# Side-chain swaps in a minibinder for an HPt domain

Target, an HPt domain-containing protein from Alphaproteobacteria: MISWRCREDSMMLELQDLVQRLEATGRQILETPTQLDLHRDLLQLIHQISVLARAPDLPLFLRSGAKDIETSAVRVARTLEAPASPDLAEIVREMQASLEALRSAIERGRA

Starting binder, 69 residues: SDEERAELLIIYMEVIFAIAENRGDDPDEEVRAGRKRARRLDPPSRRRVLRRIDELEREFERRQRRRRR

Here is the predicted structure of the unmutated complex.
Amino acid sequence: MISWRCREDSMMLELQDLVQRLEATGRQILETPTQLDLHRDLLQLIHQISVLARAPDLPLFLRSGAKDIETSAVRVARTLEAPASPDLAEIVREMQASLEALRSAIERGRA
Amino acid sequence: SDEERAELLIIYMEVIFAIAENRGDDPDEEVRAGRKRARRLDPPSRRRVLRRIDELEREFERRQRRRRR
Repeated sequence: MISWRCREDSMMLELQDLVQRLEATGRQILETPTQLDLHRDLLQLIHQISVLARAPDLPLFLRSGAKDIETSAVRVARTLEAPASPDLAEIVREMQASLEALRSAIERGRA
Repeated sequence: SDEERAELLIIYMEVIFAIAENRGDDPDEEVRAGRKRARRLDPPSRRRVLRRIDELEREFERRQRRRRR
């Protein structure tokens, strides 16, 4: 009975943490797009958000937001292969907009 | 180093296949790009990446057949 709520709360905290880490990573990428450590960090975060995007215990609207982050973060990762791309800043900002939307959805879900 | 780049490329390919499975998308374009990048690596790193991509592709095709039937 109580375990269902505890598990959902734990997953929402994990999602909040991933959102914060992806936001920080995005800012760092705009400052130093050629740093391999940032590329690895981004890929690890994408993998973690991808797991949550398929978690049946996460509410559908949060899973949908996680799938949006998945898509935009992969575009960032792909663009980092050619960091001289003029589109990098725009693509990172698209990821950050999706992260803000998901952050808002998480806060509404807690209310 | 090519060993680090191989590790990153493997992780990237694992993510690509997970997303394709999740969305029902065909990953072929990304797989071709991944193999092309793997061929630029030194021989041991290249072999490691290509082997992993082959494994992931086989697993993906197996899962797609089960879903269609």

The target's site is helical. It mixes nonpolar residues (Leu36, Leu43, Ile46, Val74, Ala77) with polar and charged ones (Arg40, His47, Arg54, Lys67, Glu70, Arg78, Glu81).

All structures and binding effects here are computed, not measured. Each mutant is compared with the baseline, the best design so far. The starting binder has no reliable pose.

## V15R and R23Y

Problem: Should I expect these helix 1 swaps to boost binding?

Solution: No, expect a decline. Neither version docks convincingly, so contacts cannot explain the difference. The baseline stays.

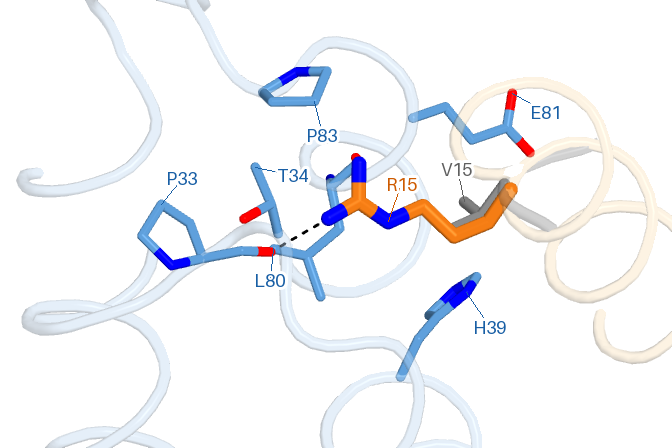
V15R near target His39, Leu80 and Glu81, with the old binder overlaid on the new pose (old side chain gray, new orange, target blue). Only one of the repeated predictions is pictured each time, with dashes for its possible hydrogen bonds; some don't hold up in repeat predictions, and the text doesn't count them.

## L8V

Problem: How does L8V, in helix 1, change affinity?

Solution: It probably raises it. A credible pose appears, with binder Val8 against target Leu36. The shorter nonpolar side chain may let the helix settle. This mutant becomes the baseline.

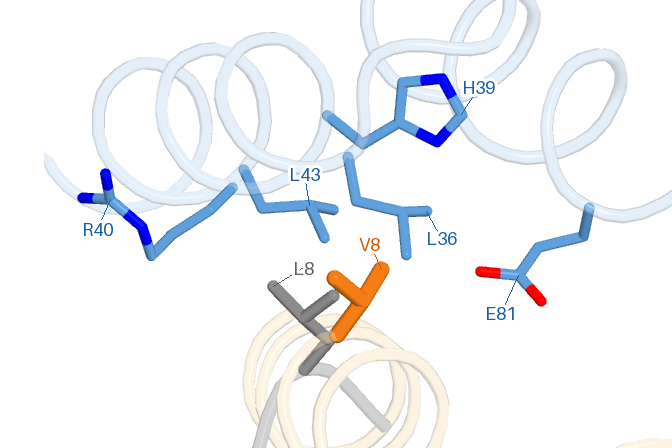
L8V with target Leu36, Arg40 and Leu43.

## Y12W

Problem: Can I make this helix 1 swap without losing binding?

Solution: No, binding likely drops. Binder Tyr12 rests on target Leu43, Ala77 and Arg78, whereas tryptophan misses Ala77. Despite gains elsewhere, binder Arg37 loses its hydrogen bond to the backbone of target Glu81. The larger ring may shift the helix. Tyr12 stays.

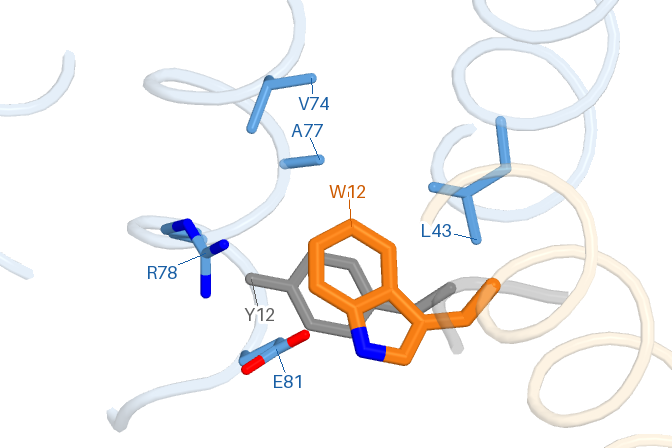
Y12W with target Leu43, Ala77 and Arg78.

## E7D and I16V

Problem: How do these helix 1 swaps affect the favourability of binding?

Solution: It is predicted to fall sharply. Binder Glu7 only grazes target Arg40, as binder Ile16 does target Val74, yet shortening both leaves no reliable pose. Such light contacts hardly explain the loss. Neither swap is kept.

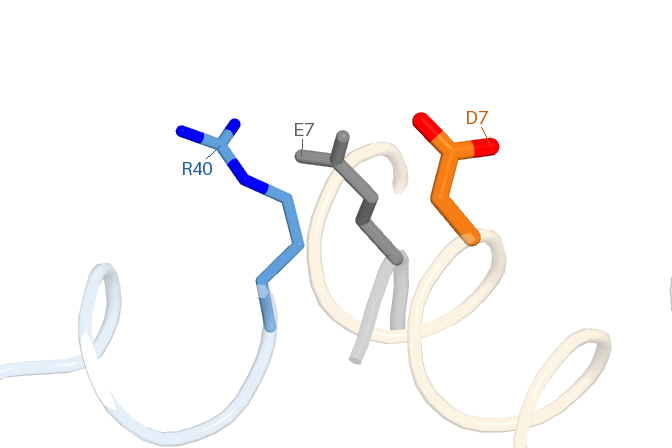
E7D with target Arg40.

## V8S and V15L

Problem: Should I expect these helix 1 swaps to boost binding?

Solution: No, expect a steep decline. Binder Val8 and Val15 lie against target Leu36 and Ile46 respectively, but the mutant has no dependable pose. Serine may be too polar, leucine too bulky, or both. The valines stay.

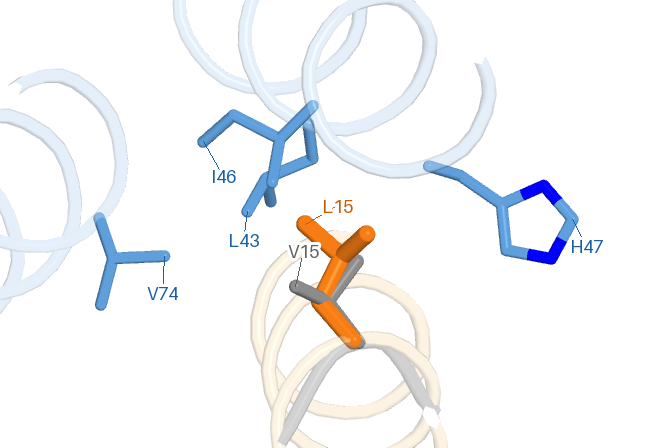
V15L overlaid on the earlier pose, with target Leu43, Ile46 and His47.

## I11V and Y12K

Problem: How do these helix 1 swaps change affinity?

Solution: They probably lower it greatly, and the pose becomes uncertain. Binder Ile11 and Tyr12 both cover target Leu43. Valine offers less surface, while lysine replaces a ring with positive charge near target Arg78. Either could hurt, and both are dropped.

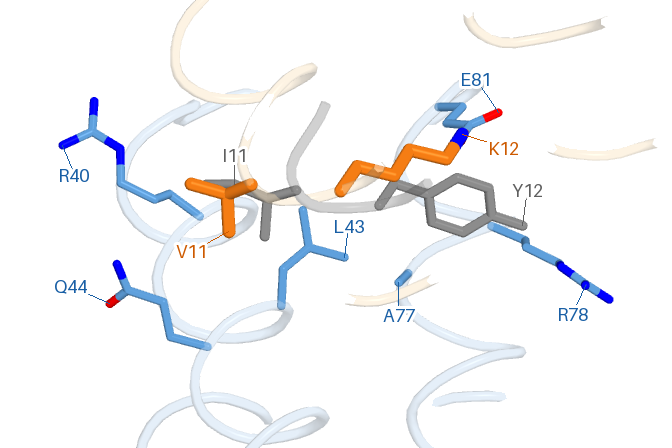
Y12K and I11V with target Leu43, Ala77 and Arg78.

## I11L

Problem: Can I make this helix 1 swap without losing binding?

Solution: Yes, binding should improve greatly. Binder Leu11 keeps isoleucine's contact with target Leu43 and adds target Arg40. Binder Val15 now meets Leu43 too. Branching farther from the backbone plausibly gives a snugger fit. This is the new baseline.

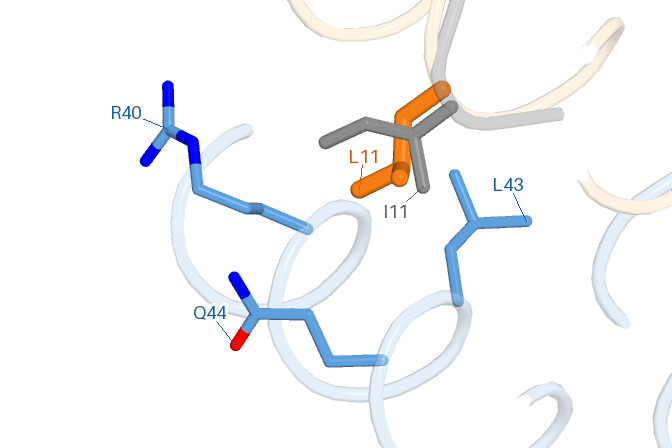
I11L with target Arg40 and Leu43.

## E4R and R23L

Problem: How do these helix 1 swaps affect the favourability of binding?

Solution: It is predicted to plunge, and no trustworthy pose remains. Binder Glu4 touches target Leu36 and, though near target Asp37, forms a salt bridge with target Arg40. Binder Arg23 pairs with target Glu70 and hydrogen-bonds to Thr71 and the Lys67 backbone. Neither replacement can make those salt bridges, a plausible cause. The baseline stands.

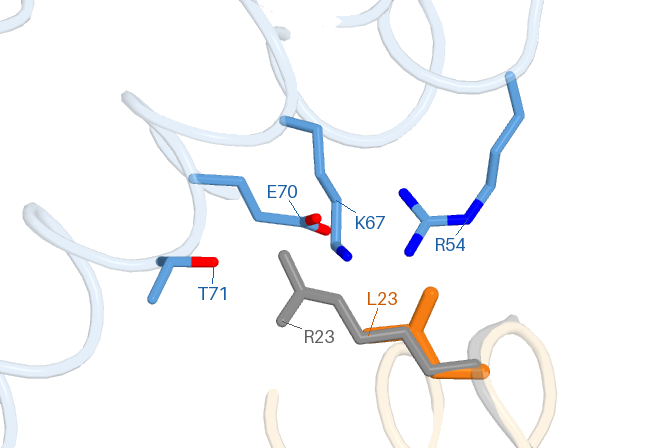
R23L with target Lys67, Glu70 and Thr71.

## A18D and R23W

Problem: Should I expect these helix 1 swaps to boost binding?

Solution: Yes, a boost is likely. Binder Asp18 hydrogen-bonds to target His47, where alanine had no lasting contact. Binder Trp23 gives up arginine's salt bridge but spreads over target Ala53, Arg63, Lys67 and Glu70, hydrogen-bonding to the last. Binder Asn22 gains hydrogen bonds to target Arg54 and the Ser50 backbone. Either swap could be responsible, and both join the baseline.

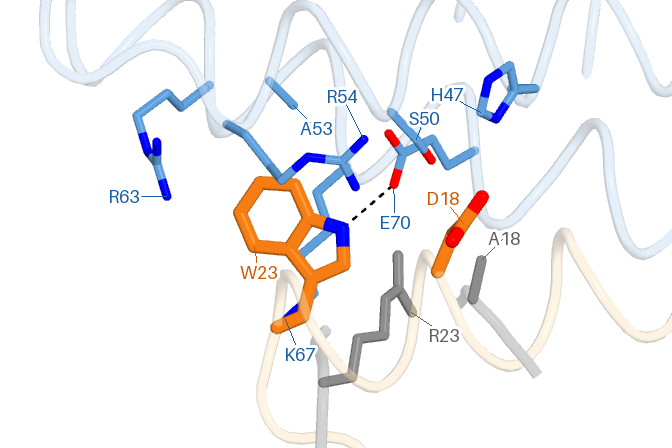
R23W and A18D with target His47, Ala53, Arg63, Lys67 and Glu70.

## A33R and R69Q

Problem: How do these swaps, in helix 2 and the tail, change affinity?

Solution: They probably raise it. Unlike alanine, binder Arg33 reaches the target, forming a salt bridge with Glu81 and leaning on Arg78 despite their like charges. Binder position 69 makes no persistent contact either way. Arg33 seems the likelier cause, but is not tested alone. Both carry forward.

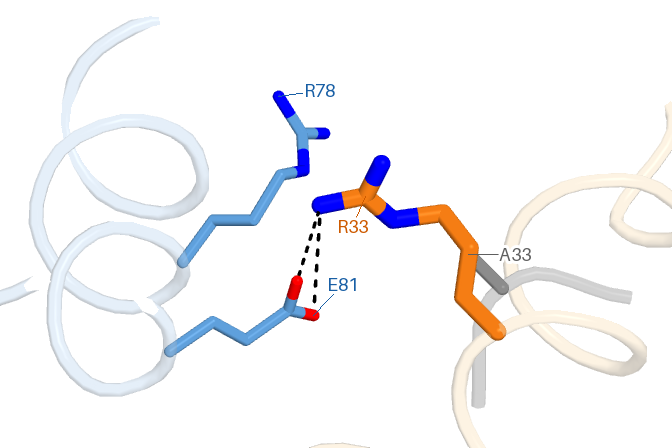
A33R with target Arg78 and Glu81.

## N22Y and W23H

Problem: Can I make these helix 1 swaps without losing binding?

Solution: No, binding likely drops. Binder Tyr22 still touches target Arg54 but lacks asparagine's two hydrogen bonds. Binder His23 retains target Lys67 and the Glu70 hydrogen bond, yet misses Ala53 and Arg63. Binder Asp18 also releases target His47. These losses apparently outweigh gains elsewhere, so the baseline stays.

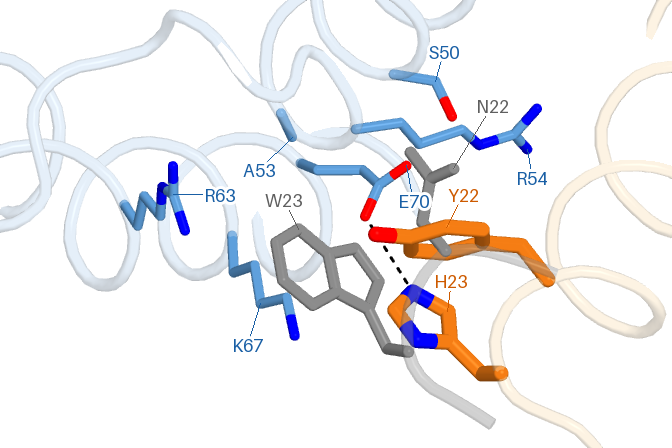
W23H and N22Y with target Ser50, Arg54, Lys67 and Glu70.

## W23L

Problem: How does this helix 1 swap affect the favourability of binding?

Solution: It is predicted to go down. Binder Leu23 merely brushes target Arg54, abandoning tryptophan's whole patch. Binder Asp18 and Asn22 lose their hydrogen bonds too, suggesting that the broad ring steadies its neighbours. Trp23 stays.

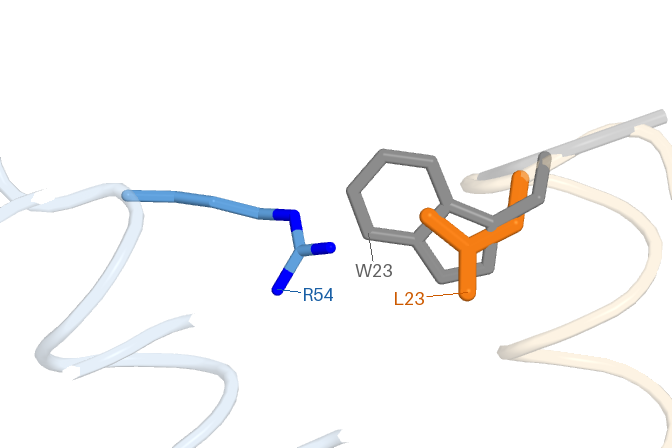
W23L near target Arg54, with the old binder overlaid on the new pose.

## P44A and R51A

Problem: Should I expect these helix 3 swaps to boost binding?

Solution: No, expect little change. Neither binder position engages the target consistently, before or after. The baseline is retained.

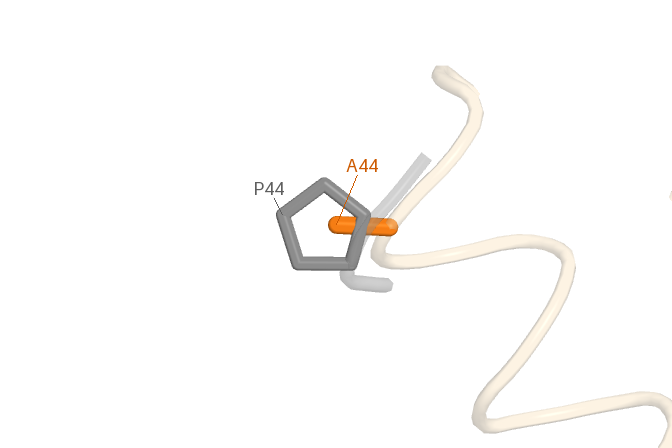
P44A, with no target residue close enough to draw.

## E7S

Problem: How does E7S, in helix 1, change affinity?

Solution: It probably leaves it about the same. Binder Glu7 now forms a salt bridge with target Arg40, which serine only skims. That pairing seems to add little. Glu7 stays.

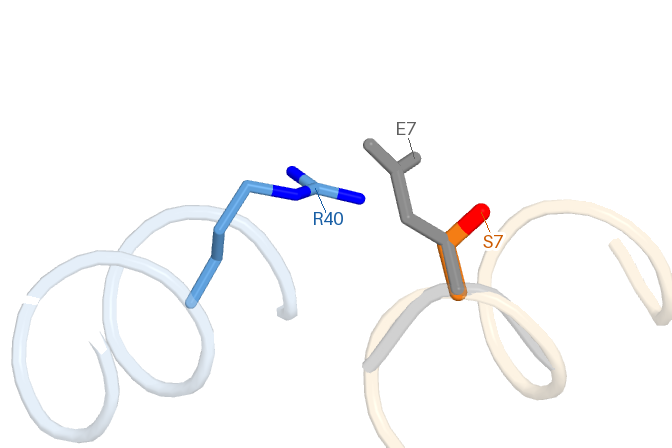
E7S with target Arg40.

## D25E

Problem: Can I make this loop swap without losing binding?

Solution: Yes, binding should hold steady. Binder Glu25 just reaches target Lys67, where aspartate had no stable contact, and binder Asp18 gains contact with target Ser50. These additions appear minor, and the baseline stays.

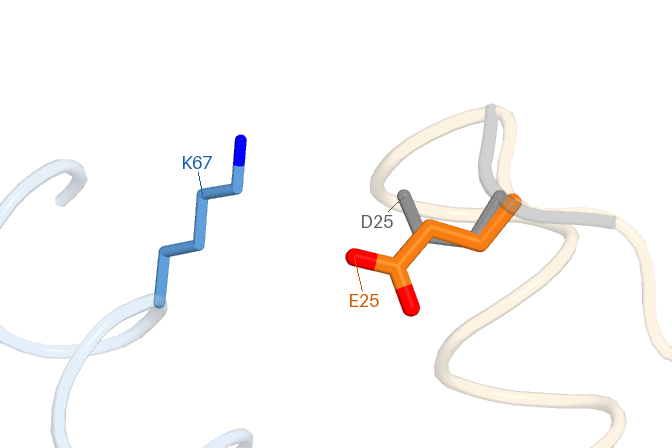
D25E with target Lys67.

## E7D

Problem: How does this helix 1 swap alone affect the favourability of binding?

Solution: It is predicted to be roughly unaffected, although binder Asp7 trades the salt bridge with target Arg40 for a faint touch. This casts suspicion on I16V in the earlier pair, but the baseline has changed since then. Glu7 remains.

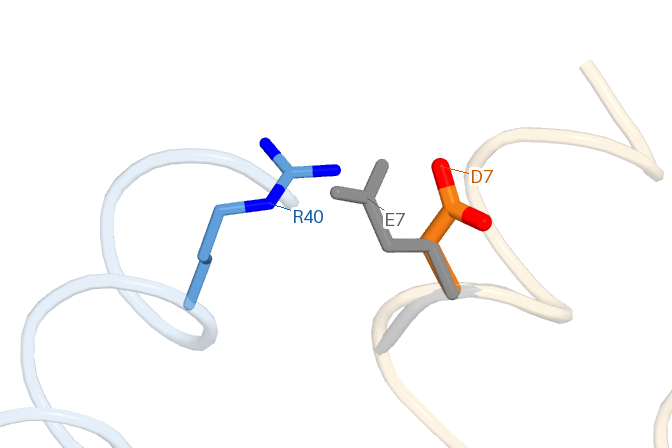
E7D with target Arg40.

## N22D

Problem: Should I expect this helix 1 swap to boost binding?

Solution: No, expect a decline. Binder Asp22 gains a salt bridge with target Arg54 but sits near the like-charged target Glu70. Lacking asparagine's amide hydrogens, it also loses the bond to the target's Ser50 backbone. Binder Asp18 releases target His47, and binder Trp23 leaves target Ala53 and Arg63. A neutral amide seems better suited between opposite charges, so Asn22 stays.

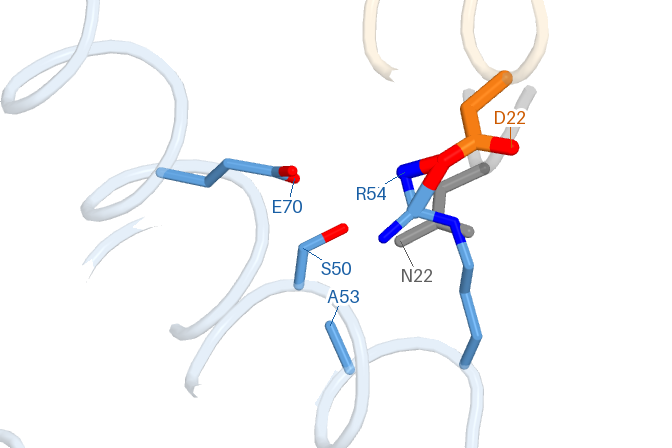
N22D with target Ser50, Arg54 and Glu70.

## The overall best design

Final binder: SDEERAEVLILYMEVIFDIAENWGDDPDEEVRRGRKRARRLDPPSRRRVLRRIDELEREFERRQRRRRQ

It carries L8V, I11L, A18D, R23W, A33R and R69Q. Its modelled interface is confident, and its predicted binding is far better than the starting binder's.

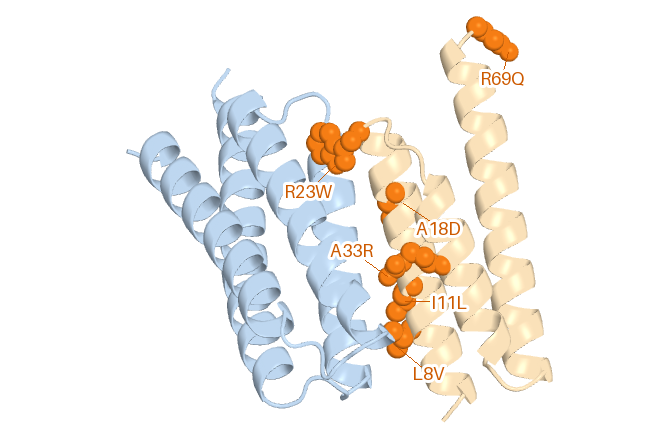
The final complex, with the target pale blue, the binder pale orange and the changed side chains as orange spheres.

## What this target wants

The predictions favor a nonpolar stripe along binder helix 1. Compact Val8 meets target Leu36, while Leu11, Tyr12 and Val15 surround target Leu43. Binder Ile19 adds contact with target Glu70 and Val74.

Farther along, they favor broad, aromatic Trp23 against target Ala53, Arg63, Lys67 and Glu70, and neutral Asn22 bonding to target Ser50 and Arg54. Acidic binder Asp18 complements target His47 and Arg54, though it is never tested alone. On helix 2, binder Glu30 pairs with target Arg78, and binder Arg33 and Arg37 with target Glu81.

Single swaps argue against leucine at binder position 8, isoleucine at 11, tryptophan at 12, aspartate at 22 and leucine at 23. Paired swaps warn less specifically against making position 8 polar, enlarging 15, shortening 11 or 16, placing positive charge at 4 or 12, and using tyrosine at 22 or histidine at 23. The swaps tried at 7, 25, 44 and 51 on the last baseline make little predicted difference.